# Side-chain changes in a nanobody designed against RelE

The target is the bacterial addiction module toxin RelE: MLKTLILTPQAEKDLDDAYYWYETQNSGLGKDFVRCVDVKITSLLRAPKQHQVVYKSNIRRVLVNRFPFSIYYVELKDAISVFAILHQHRNPKAWKSRV

The starting nanobody, numbered sequentially rather than by an antibody scheme, is: EVQLVESGGGLVQPGGSLRLSCAASGFPFVFKNLSWVRQAPGKGLEWIGTINLNGNTYYNPSLKSLVTISRDNSKNTLYLQMNSLRAEDTATYYCAASSESGPPYPNDSRYYWGQGTTVTVSS

Predicted structure:
Amino acid sequence: MLKTLILTPQAEKDLDDAYYWYETQNSGLGKDFVRCVDVKITSLLRAPKQHQVVYKSNIRRVLVNRFPFSIYYVELKDAISVFAILHQHRNPKAWKSRV
Amino acid sequence: EVQLVESGGGLVQPGGSLRLSCAASGFPFVFKNLSWVRQAPGKGLEWIGTINLNGNTYYNPSLKSLVTISRDNSKNTLYLQMNSLRAEDTATYYCAASSESGPPYPNDSRYYWGQGTTVTVSS
């Protein structure tokens, strides 16, 4: 049974920022980025425990296909909370400060 | 560039039905909450309802029996089905998108807004 998706305000901003950045690089590239993010969010909602725990025994990360971004999430009782969608080379403090 | 374009408005007789569309582009539609709002001539904005990114719908209680909101993420399109229309349903209908879950209000910079489509219910 699929859990409810929560995108935190910070994750929504991450997504918007990346979308617009990629659109400034090439028209349509931001749309492709969002599609790849959507594929991985669907995957993590289906099987939230399949991806690597990276922090505090419960924070997990999944890589976005074709783009150098990671999705950081935590499984809650009734929801999956995605709290960061950040470039792989960002300082880990950027997402650790959100949990 | 963000665009929200409403269509499907026009003249309809009382008791009729109408389906409005809102075509969206330029932002991550699949991850946004989407709302319909209307403004009758000389009146303030009235929230009709919202469909969130998980597909759950929330309606203004006074309109719940008359309207149905849906979304098609593959077409980046939001829909409003209205039934049993009355003269008081004459208004400009707007779609709005944001990451926020509450009803939209005027001049809220956290919302993307369409230009509106006019519905006139008259004999």

All structures are computer models, and effects on binding are predicted from them, not measured.

## The CDR loops at the target's strand and helices

The first variant combines Asn54Thr in the binder's CDR2 with Ser99Arg in CDR3, and its predicted affinity is lower than that of the starting design. Thr54 still rests against target Leu5 but loses the hydrogen bond that Asn54 makes to the backbone of this strand residue. Arg99 trades the serine's hydrogen bond to target Glu12 for a salt bridge to Asp16, while binder Lys32 loses its bridge to Glu12. The missing backbone bond is a plausible cost, though the pair does not isolate it. The starting design remains the template, the best design so far, on which each variant is built.

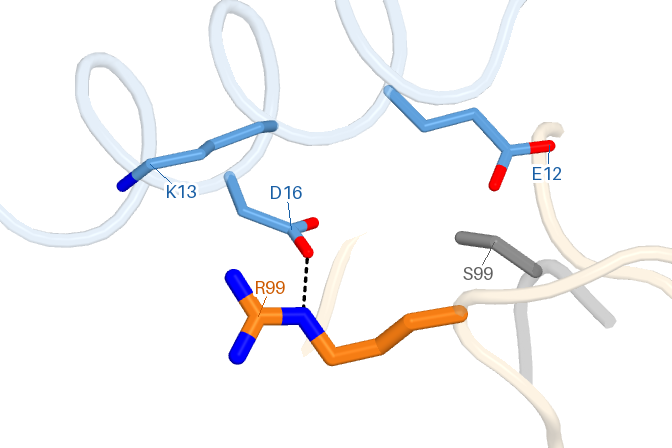
Ser99Arg is shown near target Glu12, Lys13 and Asp16, with the old side chain gray, the new one orange and target residues blue. Dashes in these pictures mark polar contacts in a single prediction; the text counts only contacts that most of the models share.

With Phe27Val in CDR1, the modelled interface deteriorates sharply. Phe27 hydrogen-bonds through its backbone to target Tyr19, whereas the variant cannot be placed reliably on the target. Valine has the same backbone groups, so the aromatic ring may serve to hold the loop in shape.

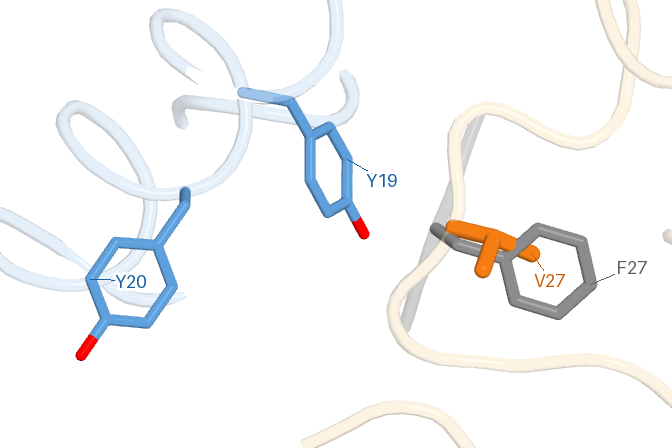
Phe27Val is shown beside target Tyr19 and Tyr20.

Arg110Lys in CDR3 leaves predicted affinity essentially unchanged. Both side chains are positive, and neither makes lasting contact with the target. The template keeps its arginine.

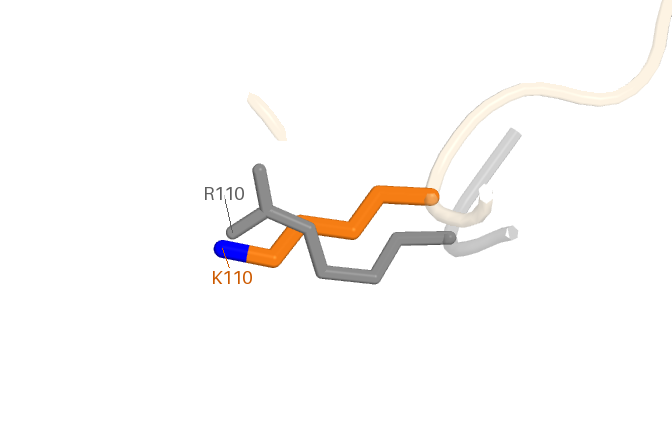
Arg110Lys is shown with no target residue near enough to draw.

Val30Arg and Phe31Trp, both in CDR1, together give much lower predicted affinity. In the template, Val30 only grazes target Val34 and Asp38, but Phe31 nestles among Leu7, Leu15, Val34, Val37, Asp38 and Ile41. No dependable binding geometry emerges for the variant. Tryptophan may be too large for this mostly hydrophobic pocket, although the arginine could also contribute.

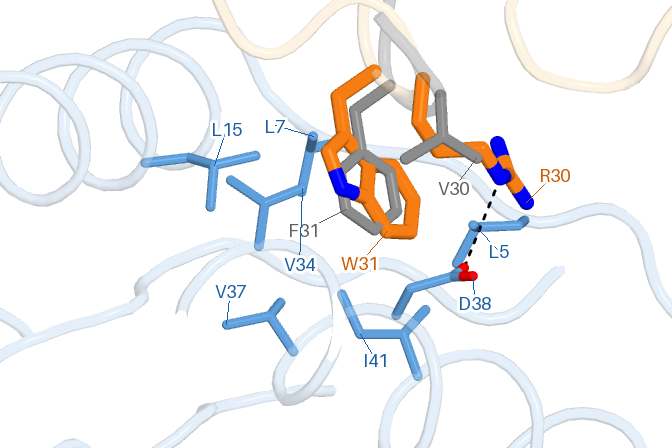
Phe31Trp and Val30Arg are shown with target residues including Leu7, Leu15, Val34, Asp38 and Ile41.

Asn54Asp makes the modelled interface deteriorate severely. The asparagine's packing and backbone hydrogen bond at target Leu5 give way to an uncertain placement of the whole binder. Aspartate is similar in size but is charged and lacks the amide's hydrogen-bond donor, which suggests that this strand prefers a neutral donor.

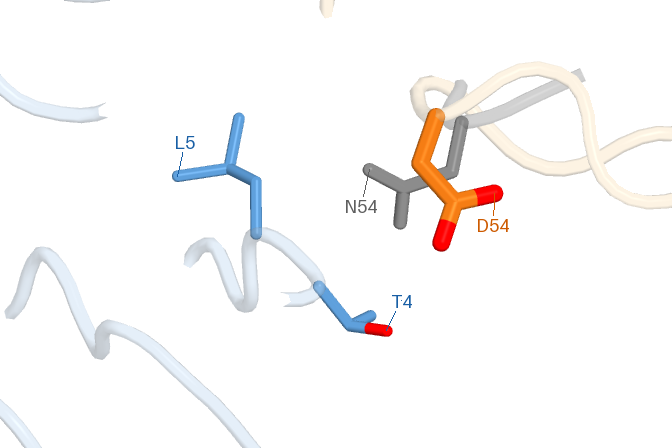
Asn54Asp is shown next to target Thr4 and Leu5.

When Asn54Asp is paired with Glu100His in CDR3, predicted affinity is again far lower than the template's. Glu100 has no stable target partner, and the variant has no well-defined bound position. Asn54Asp is enough to account for the result, and the histidine does not rescue it.

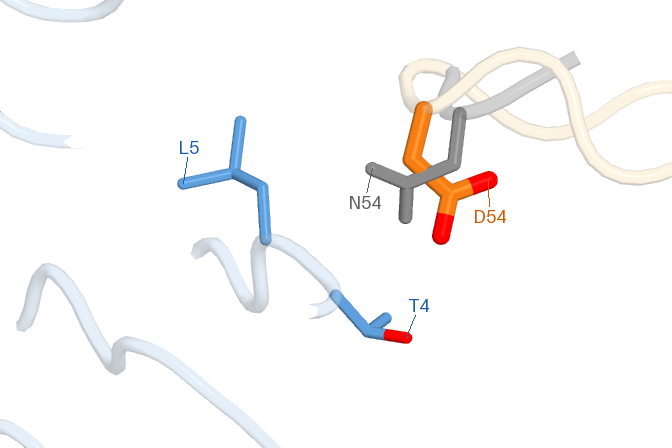
Asn54Asp from the paired variant is shown with target Thr4 and Leu5.

Asn54Trp yields much lower predicted affinity, and the model finds no convincing complex. The bulky indole probably cannot reproduce the small amide's approach to the backbone of target Leu5.

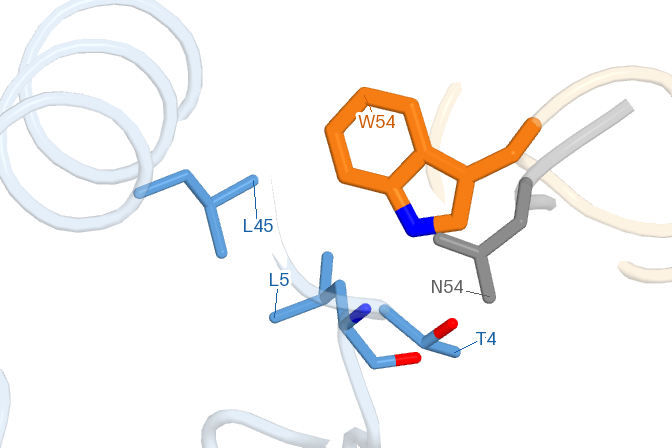
Asn54Trp is overlaid on the template's pose near target Thr4, Leu5 and Leu45.

## The hydrophobic pocket and neighbouring acidic residues

Combining Phe31Tyr with Ser99Arg causes a large deterioration of the modelled interface. One change adds a hydroxyl to the ring that occupies the target's pocket, and the other replaces the serine bonded to target Glu12 with a long, charged side chain. The resulting complex is too uncertain to show which contacts suffer or how the cost is shared.

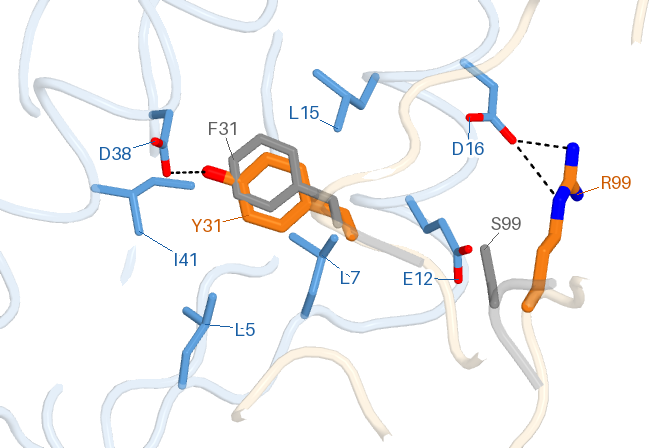
Phe31Tyr and Ser99Arg are shown with target residues including Leu7, Glu12, Asp16 and Asp38.

For Gly26Met with Lys32Asn, both in CDR1, predicted affinity is far lower. Gly26 merely brushes target Tyr19 and Tyr20, while Lys32 forms salt bridges to the helical residues Glu12 and Asp16. The variant has no reliable docking arrangement. Loss of the positive charge is a likely cause, but replacing a flexible glycine could also strain the loop.

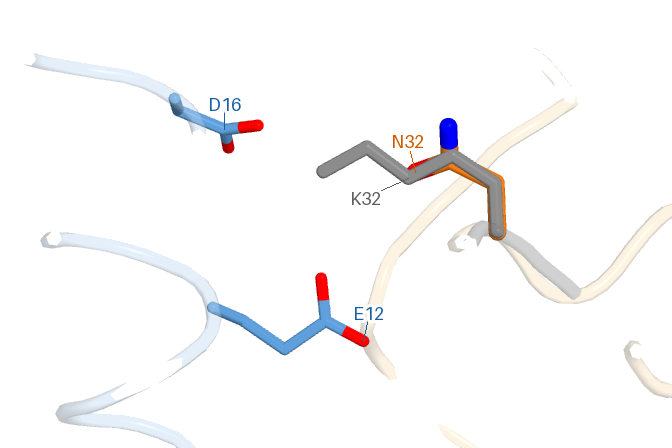
Lys32Asn is overlaid on the template's pose beside target Glu12 and Asp16.

Leu53Phe in CDR2 makes the modelled interface deteriorate greatly. Leu53 lies against target Leu7, and with phenylalanine the binder's position becomes unclear. Both side chains are hydrophobic, so size or shape is the more likely problem.

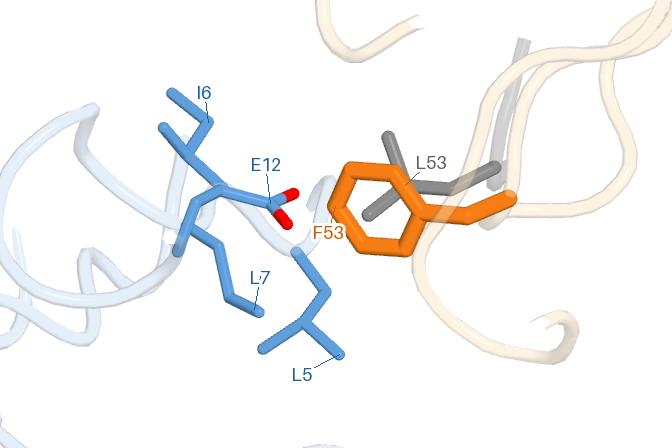
Leu53Phe is shown with target Leu5, Ile6, Leu7 and Glu12.

The CDR1 variant carrying Pro28Leu and Phe31Lys has much lower predicted affinity and no trustworthy bound structure. In the template, Pro28 fits against target Leu15, Tyr19 and Val34, beside the pocket occupied by binder Phe31. Leucine removes proline's backbone constraint, and lysine brings a charge to a largely nonpolar site; either could be disruptive.

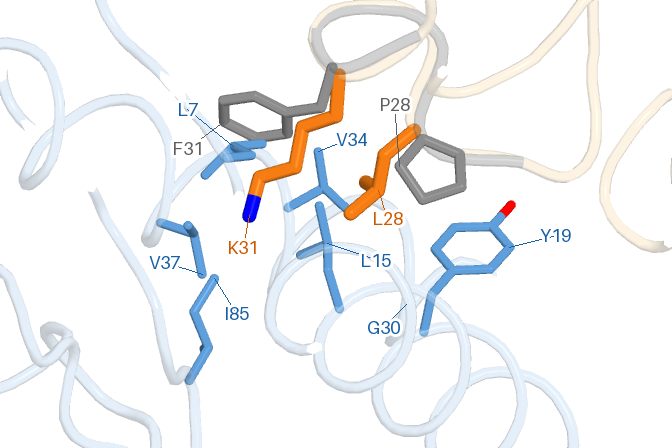
Phe31Lys and Pro28Leu are overlaid on the template's pose among target residues including Leu7, Leu15, Tyr19 and Val34.

Ser99Arg alone leaves predicted affinity about the same and is not carried forward. The serine's hydrogen bond and packing at target Glu12 become glancing contacts with Glu12 and Asp16, and binder Phe31 gains contact with target Leu5. This tolerance suggests that the earlier pairs containing Ser99Arg suffer from Asn54Thr and Phe31Tyr, alone or in combination with the arginine.

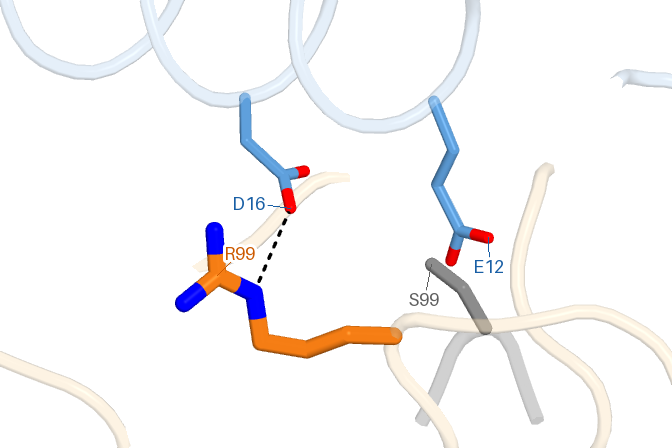
Ser99Arg is shown beside target Glu12 and Asp16.

With Gly26Ser and Lys32Leu, the modelled interface deteriorates drastically, leaving no credible binding mode. Leucine cannot form the lysine's salt bridges to target Glu12 and Asp16. The result again points to a need for positive charge, although Gly26 once more changes alongside it.

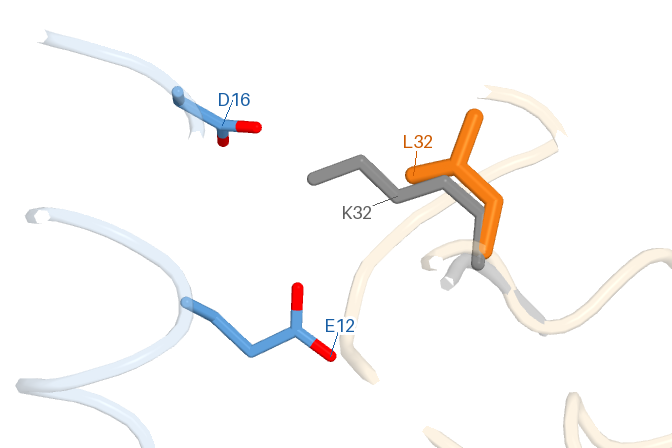
Lys32Leu is overlaid on the template's pose near target Glu12 and Asp16.

## CDR2, CDR3 and the interface periphery

Tyr58Asn in CDR2 together with Ser99Asn gives higher predicted affinity. Neither residue at position 58 engages the target consistently. Asn99 stays against target Glu12 without the serine's hydrogen bond, and binder Lys32 loses its salt bridge to Glu12. These contacts do not explain the gain, and neither change can be credited alone. This variant becomes the template.

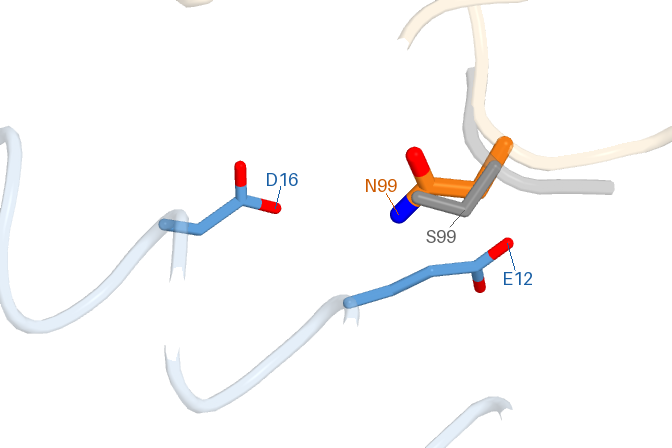
Ser99Asn is shown with target Glu12 and Asp16.

Adding Asn52Asp in CDR2 and Asn107Gly in CDR3 lowers predicted affinity, so neither is kept. Neither position holds a target contact before or after, and the cause is unclear. The extra negative charge or a looser loop might act indirectly.

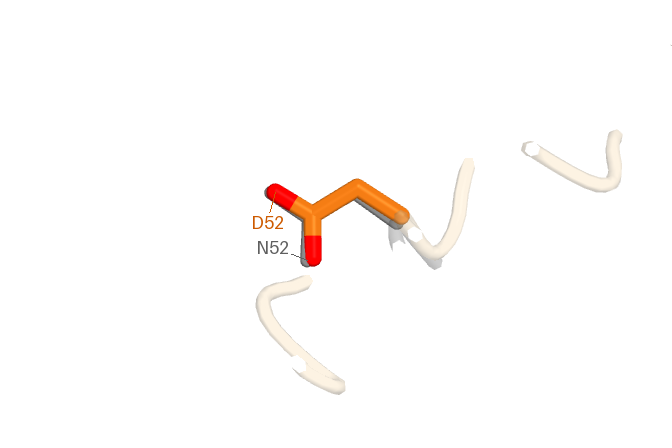
Asn52Asp is shown with no target residue within drawing range.

Pro106Arg in CDR3 improves the modelled interface and joins Tyr58Asn and Ser99Asn in the template. The gain belongs to this change, yet no direct contact accounts for it, since neither proline nor arginine touches the target persistently. Altered loop geometry or long-range attraction to the target's acidic residues are possible reasons.

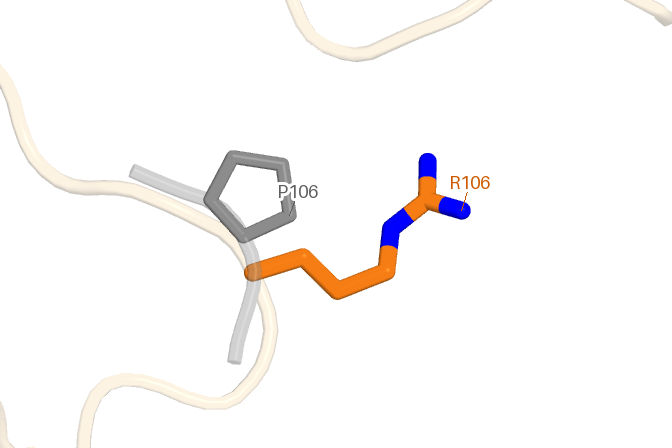
Pro106Arg is shown with no target residue close enough to include.

## In and around the pocket

With Val30Gly in CDR1 and Tyr112Arg in CDR3, predicted affinity is much lower. Val30 lightly touches target Val34 and Asp38, and Tyr112, hydrogen-bonded to target Tyr20 in the starting design, only skims it in this template. Both positions lose these contacts, and binder Phe31 loses its packing against target Val37. One or both of the original residues may help seat Phe31 in the pocket.

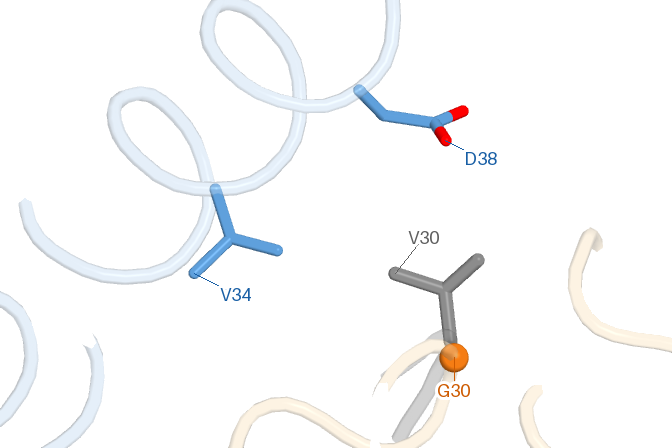
Val30Gly is shown near target Val34 and Asp38.

Pro28Val with Lys32Tyr brings a steep deterioration of the modelled interface. The template's Pro28 sits against target Tyr19 and Val34, and its Lys32 retains the salt bridge to Asp16. The variant cannot be positioned with confidence, perhaps because it gives up the proline's rigidity, the lysine's charge, or both.

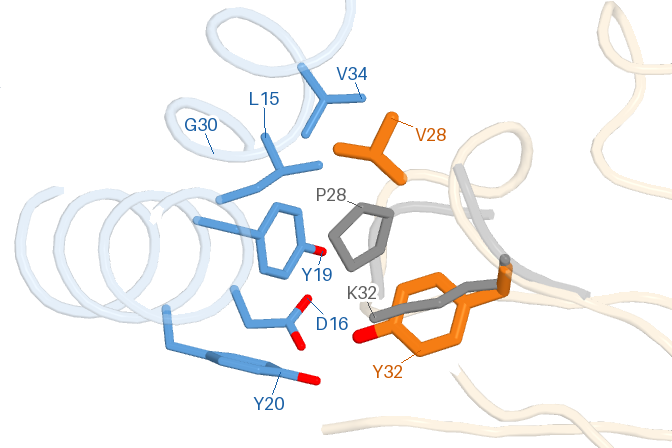
Pro28Val and Lys32Tyr are overlaid on the template's pose with target residues including Leu15, Asp16, Tyr19 and Val34.

For Phe31Tyr alone, predicted affinity is lower, and the template keeps phenylalanine. Tyrosine preserves the pocket contacts, reaches target Leu5 and adds a hydrogen bond to target Asp38. The contacts alone therefore do not explain the decline. Removing water from the hydroxyl may cost more than the new bond returns.

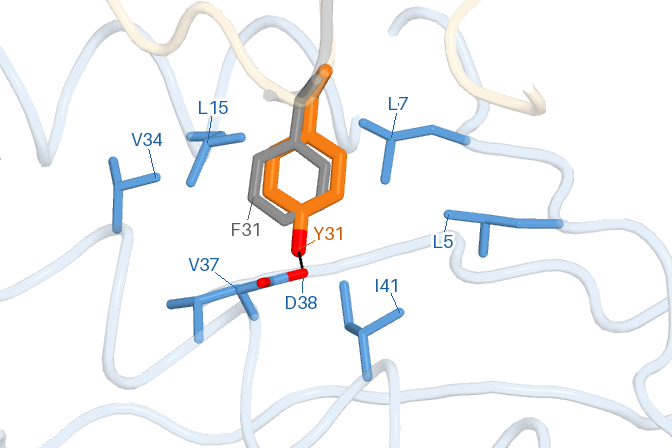
Phe31Tyr is shown among target Leu5, Leu7, Leu15, Val34, Val37, Asp38 and Ile41.

## The whole interface

The best design carries Tyr58Asn, Ser99Asn and Pro106Arg. Its predicted affinity is much higher than that of the starting design, and its interface is modelled with moderate confidence.

Its sequence is: EVQLVESGGGLVQPGGSLRLSCAASGFPFVFKNLSWVRQAPGKGLEWIGTINLNGNTNYNPSLKSLVTISRDNSKNTLYLQMNSLRAEDTATYYCAASNESGPPYRNDSRYYWGQGTTVTVSS

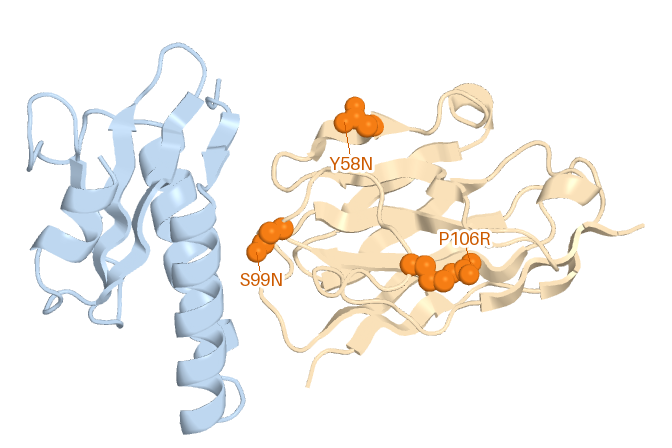
The final complex is shown with the target pale blue, the binder pale orange and side chains that differ from the start as orange spheres.

The predictions favor a binder anchored by CDR1. Phe31 supplies a nonpolar ring to the target pocket formed by Leu7, Leu15, Val34, Val37, Asp38 and Ile41. Beside it, a rigid Pro28 meets target Tyr19 and Val34, an aromatic Phe27 bonds through its backbone to Tyr19, and a positive Lys32 pairs with target Asp16. The preferences at binder positions 28 and 32 rest on paired changes only.

At the target's strand, the models favor a moderately sized aliphatic Leu53 against target Leu7 and a neutral amide, Asn54, at the backbone of target Leu5. Binder position 99 accepts several polar side chains; in the final model, Asn99 contacts target Glu12 and hydrogen-bonds to Asp16.

The predictions argue against added polarity at binder position 31, valine at 27, a larger ring at 53, and negative charge or bulk at 54. They also caution against treating the lightly engaged Val30 and Tyr112 as expendable. They favor keeping this core intact and exploring around it, where Asn58 with Asn99, followed by Arg106, gives higher predicted affinity.